User: How does this starting minibinder sit on its target, an AGAP011020-PA-like protein from Anopheles sinensis?

Target: MVSKLELQHNDNFLNTTVTTMIDGEKTFNNSYVIEMISVRDLKEIRCFVTYSVLALNGNIQNKLFSRSFDLCQFFRRPNMDRLMKLFYDYLMATSTMPSVCPVPKGFRAQLNVVLTKIPIPGFFPESDFLVDVNLYTGLRQVPMLESRWIGRIQKIN

Binder: MKLEDGGKLSVEEAEAALKELIEAARRGELSEEERSQIFREIFDRFDAEEDDESLYMRGSEDDN

The predicted pose of the binder on its target:
């Protein structure tokens, strides 16, 4: 499995740190610990997710899915999006995350992400992928966090 | 792109549908909105059938 994480935060809303772990002798990352500390009350959070399959050699993207939703509403009713709930349940079980808005100033979230343990539905293809997960302030679309996850789904016998 | 048949998709059916979606996207045949809607339908039908209203209706109305 090949993985890469690109992450940018907006200092007006968050401080973030990322710790990566390399599996074996390879330079590819498989595990990430992402610590995020809010620097103000976060009253409204909009999440924007895209999933793309990378074409030949990874240079051409074909976006297959995009979803924009109110993350605060999602905290209250995770069943509103069953696909996002799969990832949310994984993170809640492995991580320290907010579960309600407003997220108070100083809240420390720690996301423990092991890419091989994410419960990806079995019908997903063996492919190179690119996933964007971006957080914005409410309706004004001001970035809080932008992240890009690049890797390959491999099916093991 | 076809997903006209209702009901739950097996893992094999969902795989085939998603492969077709990927190939259609590579050929430039679908808008991003169309691709996203088809992808969501594939997932929803793969995940479906735990609480199907049509089953309850058939059970109470069609005693054949």
């Amino acid at each position: 499995m090949v993985s890469k994480l690109e992450l940018q935060h907006n200092d007006n809303f968050l401080n973030t740190t990322v710790t990566t772990m390399i599996d074996g002798e390879k330079t590819f990352n498989n595990s990430y610990v992402i610590e995020m500390i809010s620097v103000r009350d976060l009253k409204e959070i909009r999440c924007f997710v895209t999933y793309s399959v990378l074409a030949l050699n990874g240079n051409i993207q074909n976006k297959l899915f995009s979803r924009s939703f109110d993350l605060c509403q999602f905290f209250r009713r995770p069943n509103m999006d069953r696909l996002m709930k799969l990832f949310y349940d994984y993170l809640m079980a492995t991580s320290t995350m907010p579960s309600v808005c407003p997220v108070p100033k100083g809240f420390r979230a720690q996301l423990n992400v092991v890419l091989t343990k994410i419960p990806i539905p079995g019908f997903f293809p063996e492919s190179d992928f690119l996933v964007d997960v971006n957080l914005y302030t409410g309706l004004r679309q001001v970035p809080m966090l932008e992240s890009r996850w690049i890797g390959r789904i491999q099916k093991i016998n | 792109m076809k997903l006209e048949d209702g009901g739950k998709l097996s893992v094999e059916e969902a795989e085939a549908a998603l492969k077709e979606l990927i190939e259609a996207a590579r050929r430039g045949e679908l808008s991003e909105e169309e691709r996203s809607q088809i992808f969501r339908e594939i997932f929803d039908r793969f995940d479906a059938e735990e609480d199907d209203e049509s089953l309850y209706m058939r059970g109470s109305e069609d005693d054949n």

Reply: Two binder helices cover a hydrophobic patch around the target's Leu64, Phe65 and Phe123, with salt bridges at the edges. All structures and outcomes here are computed, and none has been tested experimentally.

User: With that as the baseline, does binding rise after swapping binder isoleucine 22 to tryptophan and phenylalanine 39 to valine?

Reply: No, predicted binding falls sharply. Ile22 touches target Leu64 and Pro125, and Phe39 meets target Tyr51, Phe65 and Phe124. The candidate cannot be placed reliably, so crowding at 22 or a cavity at 39 is conjecture.

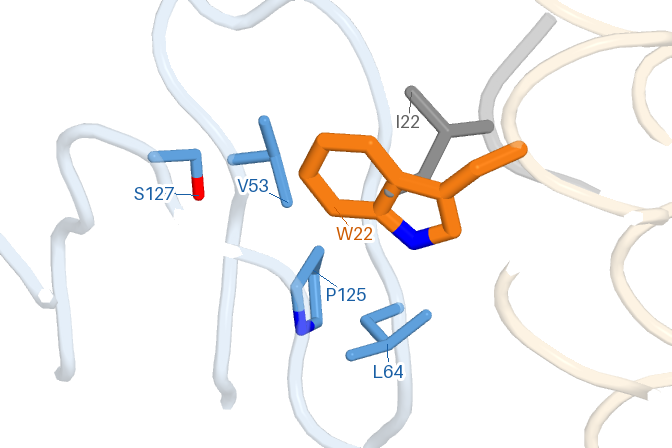
Isoleucine 22 (gray) to tryptophan (orange), with target Leu64 and Pro125 (blue). These views use one predicted model apiece and draw its polar contacts as dashes; the text follows the consensus of the predictions, so the two can differ.

User: What does glutamate 15 to lysine do to affinity?

Reply: It greatly raises predicted affinity and becomes the baseline. Position 15 keeps target Phe123 but loses its salt bridge to Lys155. The pose shifts: binder Leu18 reaches target Phe124, and binder Arg40 reaches target Phe65 and Arg67, while binder Asp47 loses its bridge to target Arg82. The new packing may outweigh both bridges.

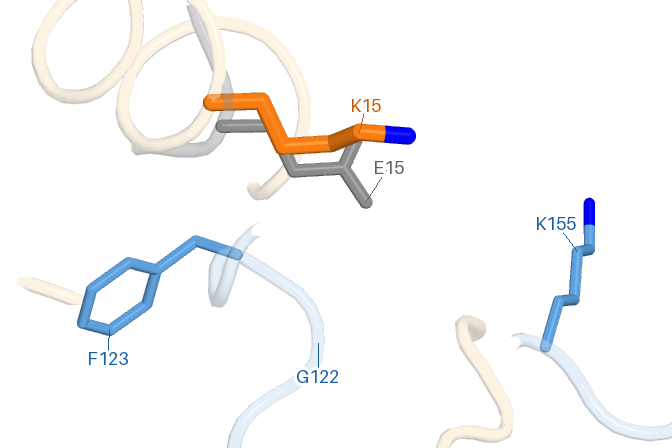
Glutamate 15 to lysine, with target Phe123 and Lys155.

User: Do leucine 55 to phenylalanine and arginine 58 to tryptophan make the binder stickier?

Reply: No, far less sticky in the prediction. Both lie in a binder strand paired with the target. Phe55 loses target Phe124 while gaining other neighbours, and Trp58 loses a hydrogen bond to target Gln154. Either could be responsible.

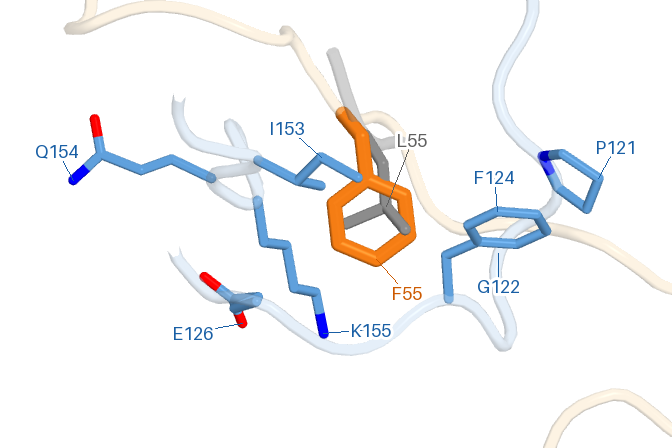
Leucine 55 to phenylalanine, with target Phe124, Ile153 and Lys155.

User: Is the binder improved by phenylalanine 39 to methionine and isoleucine 42 to tyrosine?

Reply: It appears not; modelled binding worsens greatly. Phe39 nestles among target Tyr51, Leu64, Phe65, Leu83, Phe123 and Phe124, whereas methionine keeps only Phe65. Tyr42 retains target Phe123, so the missing ring at 39 is a plausible, unproven cause.

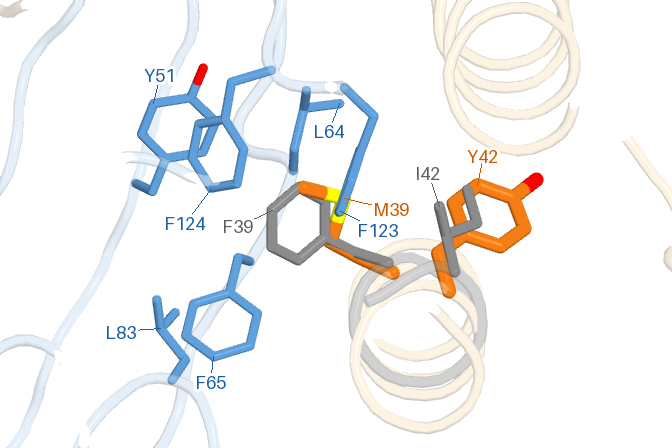
Phenylalanine 39 to methionine and isoleucine 42 to tyrosine, with target Phe65 and Phe123.

User: Briefly: leucine 18 to proline and binding?

Reply: It severely impairs predicted binding. Leucine rests against target Phe123, Phe124 and Pro125; with proline, no dependable pose emerges. Lacking a backbone amide hydrogen, proline probably disrupts the first helix.

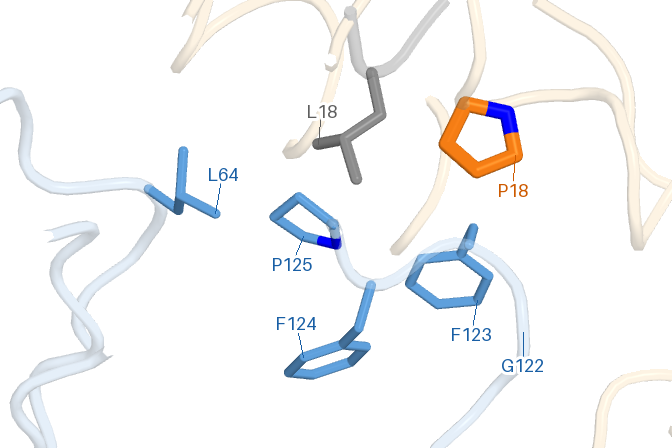
Leucine 18 to proline, with target Phe123, Phe124 and Pro125.

User: Does binding rise after lysine 15 to tyrosine and phenylalanine 43 to leucine?

Reply: No, computed binding falls steeply, and the binder sits differently. Tyr15 adds target Phe124 and Pro125, but Leu43 loses target Arg82, Leu83, Leu86 and Pro121, keeping only Phe123. Leucine may be too small there, though neither swap is isolated.

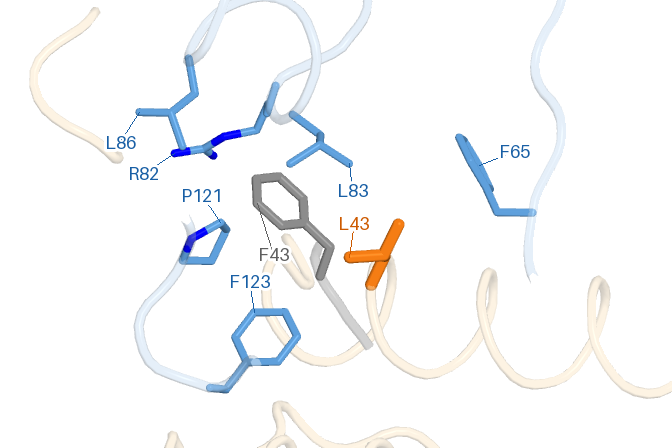
Phenylalanine 43 to leucine, with target Arg82, Leu83, Leu86 and Phe123.

User: What does serine 54 to leucine do to affinity?

Reply: Nothing meaningful; predicted affinity holds steady, so serine stays. Both loop residues touch target Ile156 and hydrogen-bond to it through the backbone, which needs no particular side chain.

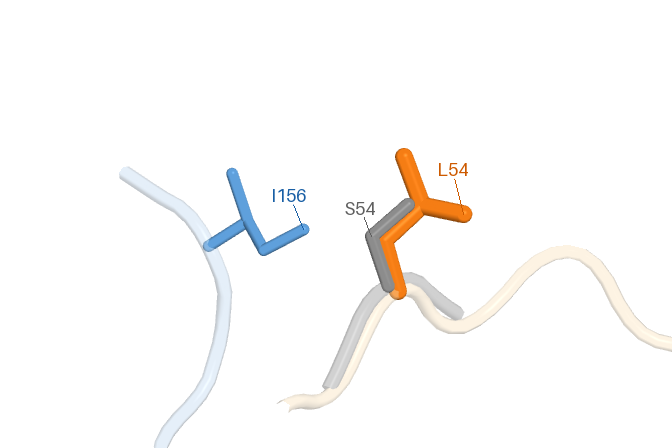
Serine 54 to leucine, with target Ile156.

User: Do tyrosine 56 to aspartate and arginine 58 to tryptophan make the binder stickier?

Reply: No, it is predicted to be much less sticky. The original residues pair with the backbone of target Gln154 and Arg152. Neither replacement holds a lasting contact, and the pose moves, suggesting that this stretch of strand peels away.

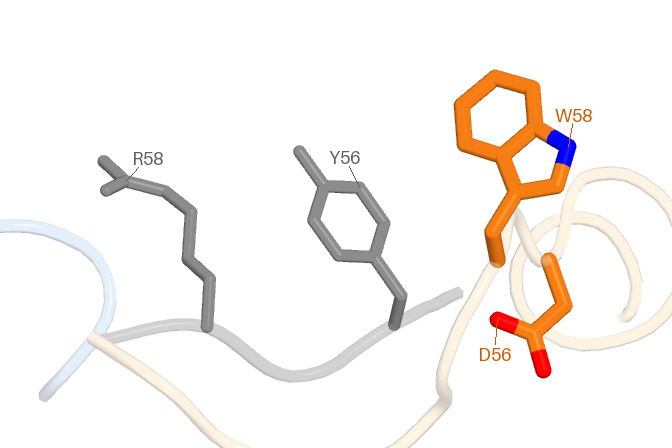
Tyrosine 56 to aspartate and arginine 58 to tryptophan, with the old binder laid onto the new pose.

User: Is the binder improved by glutamate 61 to glutamine?

Reply: It appears not; expected binding hardly changes. This loop residue drops its charge and trades target Met1 for Phe28, suggesting a loosely held tail.

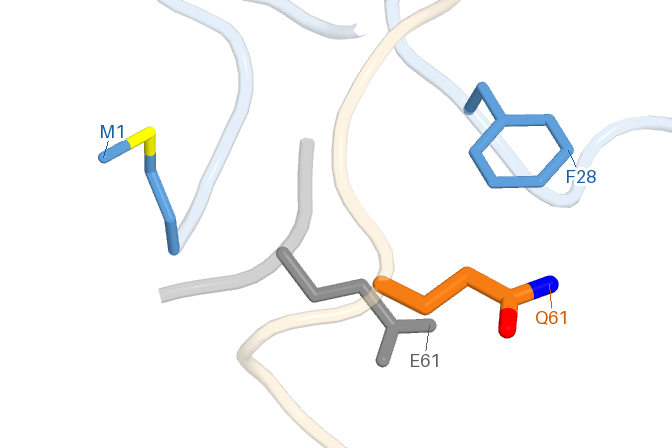
Glutamate 61 to glutamine, with target Met1 and Phe28.

User: Briefly: serine 54 to phenylalanine and binding?

Reply: No real effect is predicted. The contact and backbone bond with target Ile156 persist, and the ring, like leucine, finds no new partner.

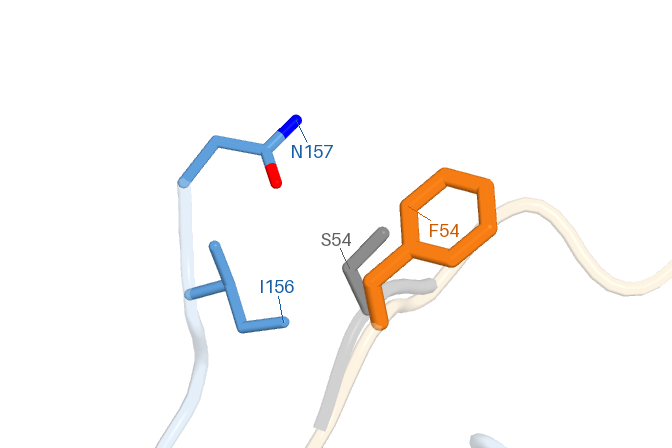
Serine 54 to phenylalanine, with target Ile156 and Asn157.

User: Does binding rise after leucine 18 to tyrosine and arginine 26 to tryptophan?

Reply: No, predicted binding drops heavily. Tyr18 gains target Leu64 and a hydrogen bond to Tyr51 but loses Phe124, while position 26 only grazes target Asn62 either way. Bulk at 18 may disturb the fit, but the pair leaves that uncertain.

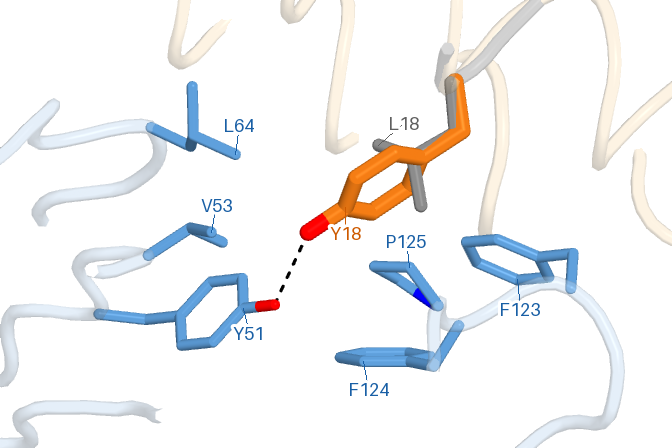
Leucine 18 to tyrosine, with target Tyr51, Leu64 and Phe124.

User: What does phenylalanine 39 to tryptophan do to affinity?

Reply: It lowers modelled affinity drastically. Tryptophan keeps the same target neighbours except Leu83. That alone explains little, but the larger ring may fit this hydrophobic pocket poorly.

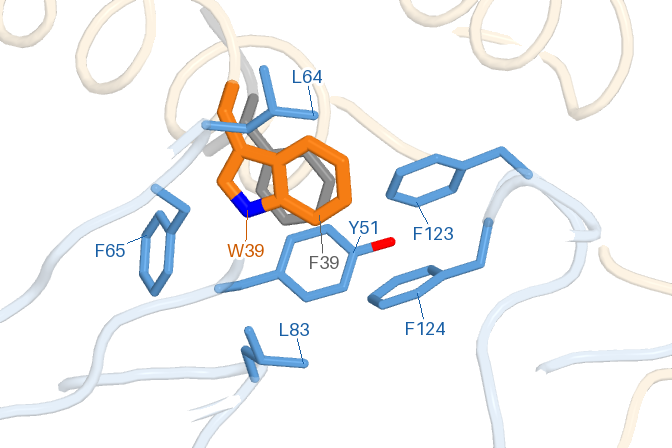
Phenylalanine 39 to tryptophan, with target Tyr51, Phe65, Leu83 and Phe124.

User: Does glutamate 61 to aspartate make the binder stickier?

Reply: No, about equally sticky by prediction. Glutamate leans on target Met1, while the shorter acid merely brushes Met1, Lys4, Thr27 and Asn29. This position again seems to contribute little.

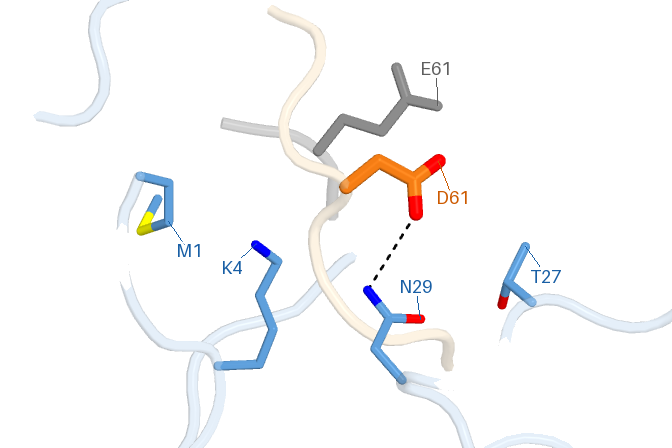
Glutamate 61 to aspartate, with target Met1, Lys4, Thr27 and Asn29.

User: Is the binder improved by leucine 18 to threonine and glutamate 53 to asparagine?

Reply: It appears so; predicted binding improves, and both swaps enter the baseline. Thr18 keeps only target Pro125, and Asn53 gives up target Gly122 and a salt bridge to Lys155. Binder Leu55 gains target Glu126, but the contacts mostly shrink and do not explain the improvement.

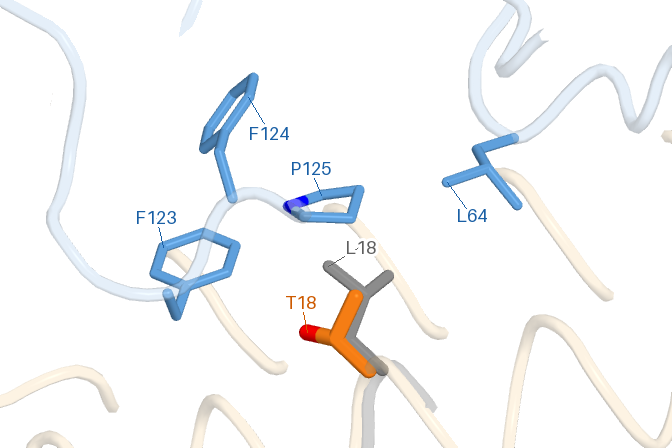
Leucine 18 to threonine, with target Phe123, Phe124 and Pro125.

User: Briefly: phenylalanine 46 to histidine and binding?

Reply: Essentially no computed effect, so phenylalanine stays. Either ring lies against target Pro121 and Phe123, suggesting that this loop site tolerates some polarity.

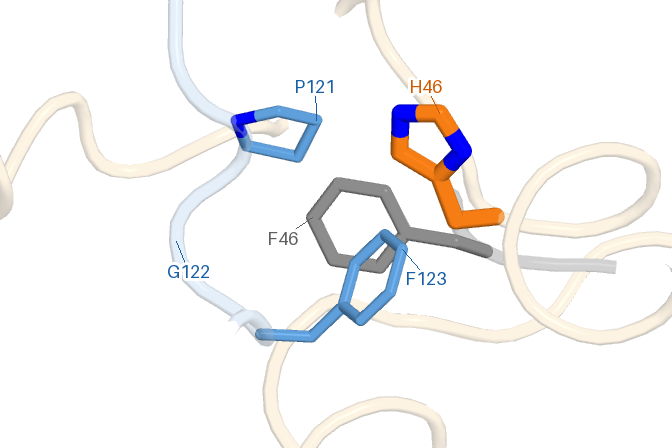
Phenylalanine 46 to histidine, with target Pro121 and Phe123.

User: Does binding rise after lysine 19 to arginine?

Reply: No, predicted binding stays flat, and the baseline stands. The swap preserves the charge, and neither residue consistently reaches the target from this spot on the first helix.

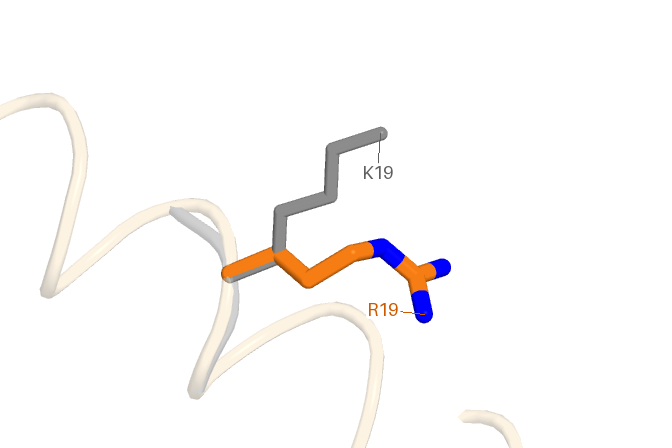
Lysine 19 to arginine, with no target residue near enough to draw.

User: What does serine 36 to threonine do to affinity?

Reply: It raises predicted affinity and is kept. Thr36 preserves the contact with target Phe65 and the hydrogen bond to Ser66's backbone, and adds Arg67. Binder Arg35 gains target Leu64, while binder Arg40 bonds to target Met80's backbone and bridges to Asp81. The extra methyl may settle the second helix.

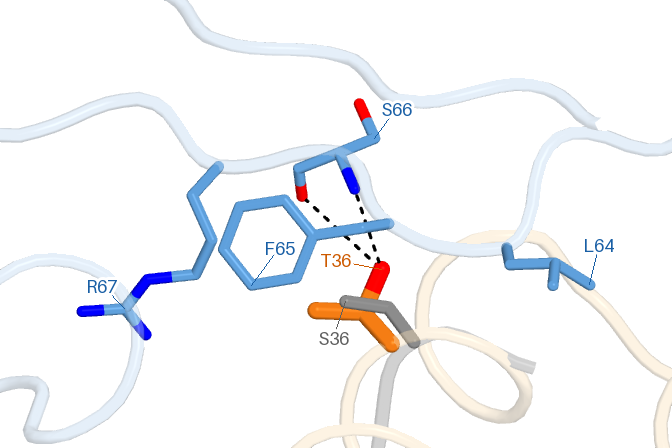
Serine 36 to threonine, with target Phe65, Ser66 and Arg67.

User: Which candidate is best overall?

Reply: The one carrying Lys15, Thr18, Thr36 and Asn53, which has a confidently modelled interface and is predicted to bind far better than the start: MKLEDGGKLSVEEAKAATKELIEAARRGELSEEERTQIFREIFDRFDAEEDDNSLYMRGSEDDN

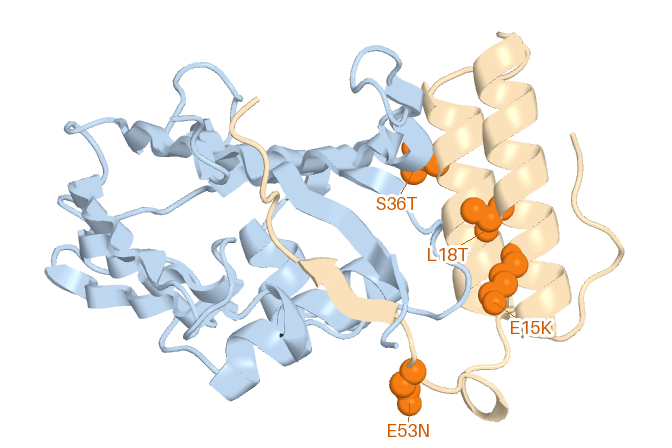
The final complex, target pale blue and binder pale orange, with changed side chains as orange spheres.

User: What does this target want from a binder?

Reply: The predictions favor phenylalanines at binder positions 39 and 43, filling the hydrophobic surface around target Phe65, Leu83 and Phe123. Around them, they favor lysine at 15, a hydrogen-bonding threonine at 36, and Thr18 together with Asn53. They also favor keeping the binder strand from Leu55 to Arg58, which pairs with target Arg152 and Gln154.

Binder positions 19, 46, 54 and 61 tolerate the swaps tried. The predictions argue against proline at 18 and tryptophan at 39. With less certainty, because the swaps come in pairs, they also disfavor smaller residues at 39 or 43, tyrosine at 18, and bulkier or acidic replacements in the strand.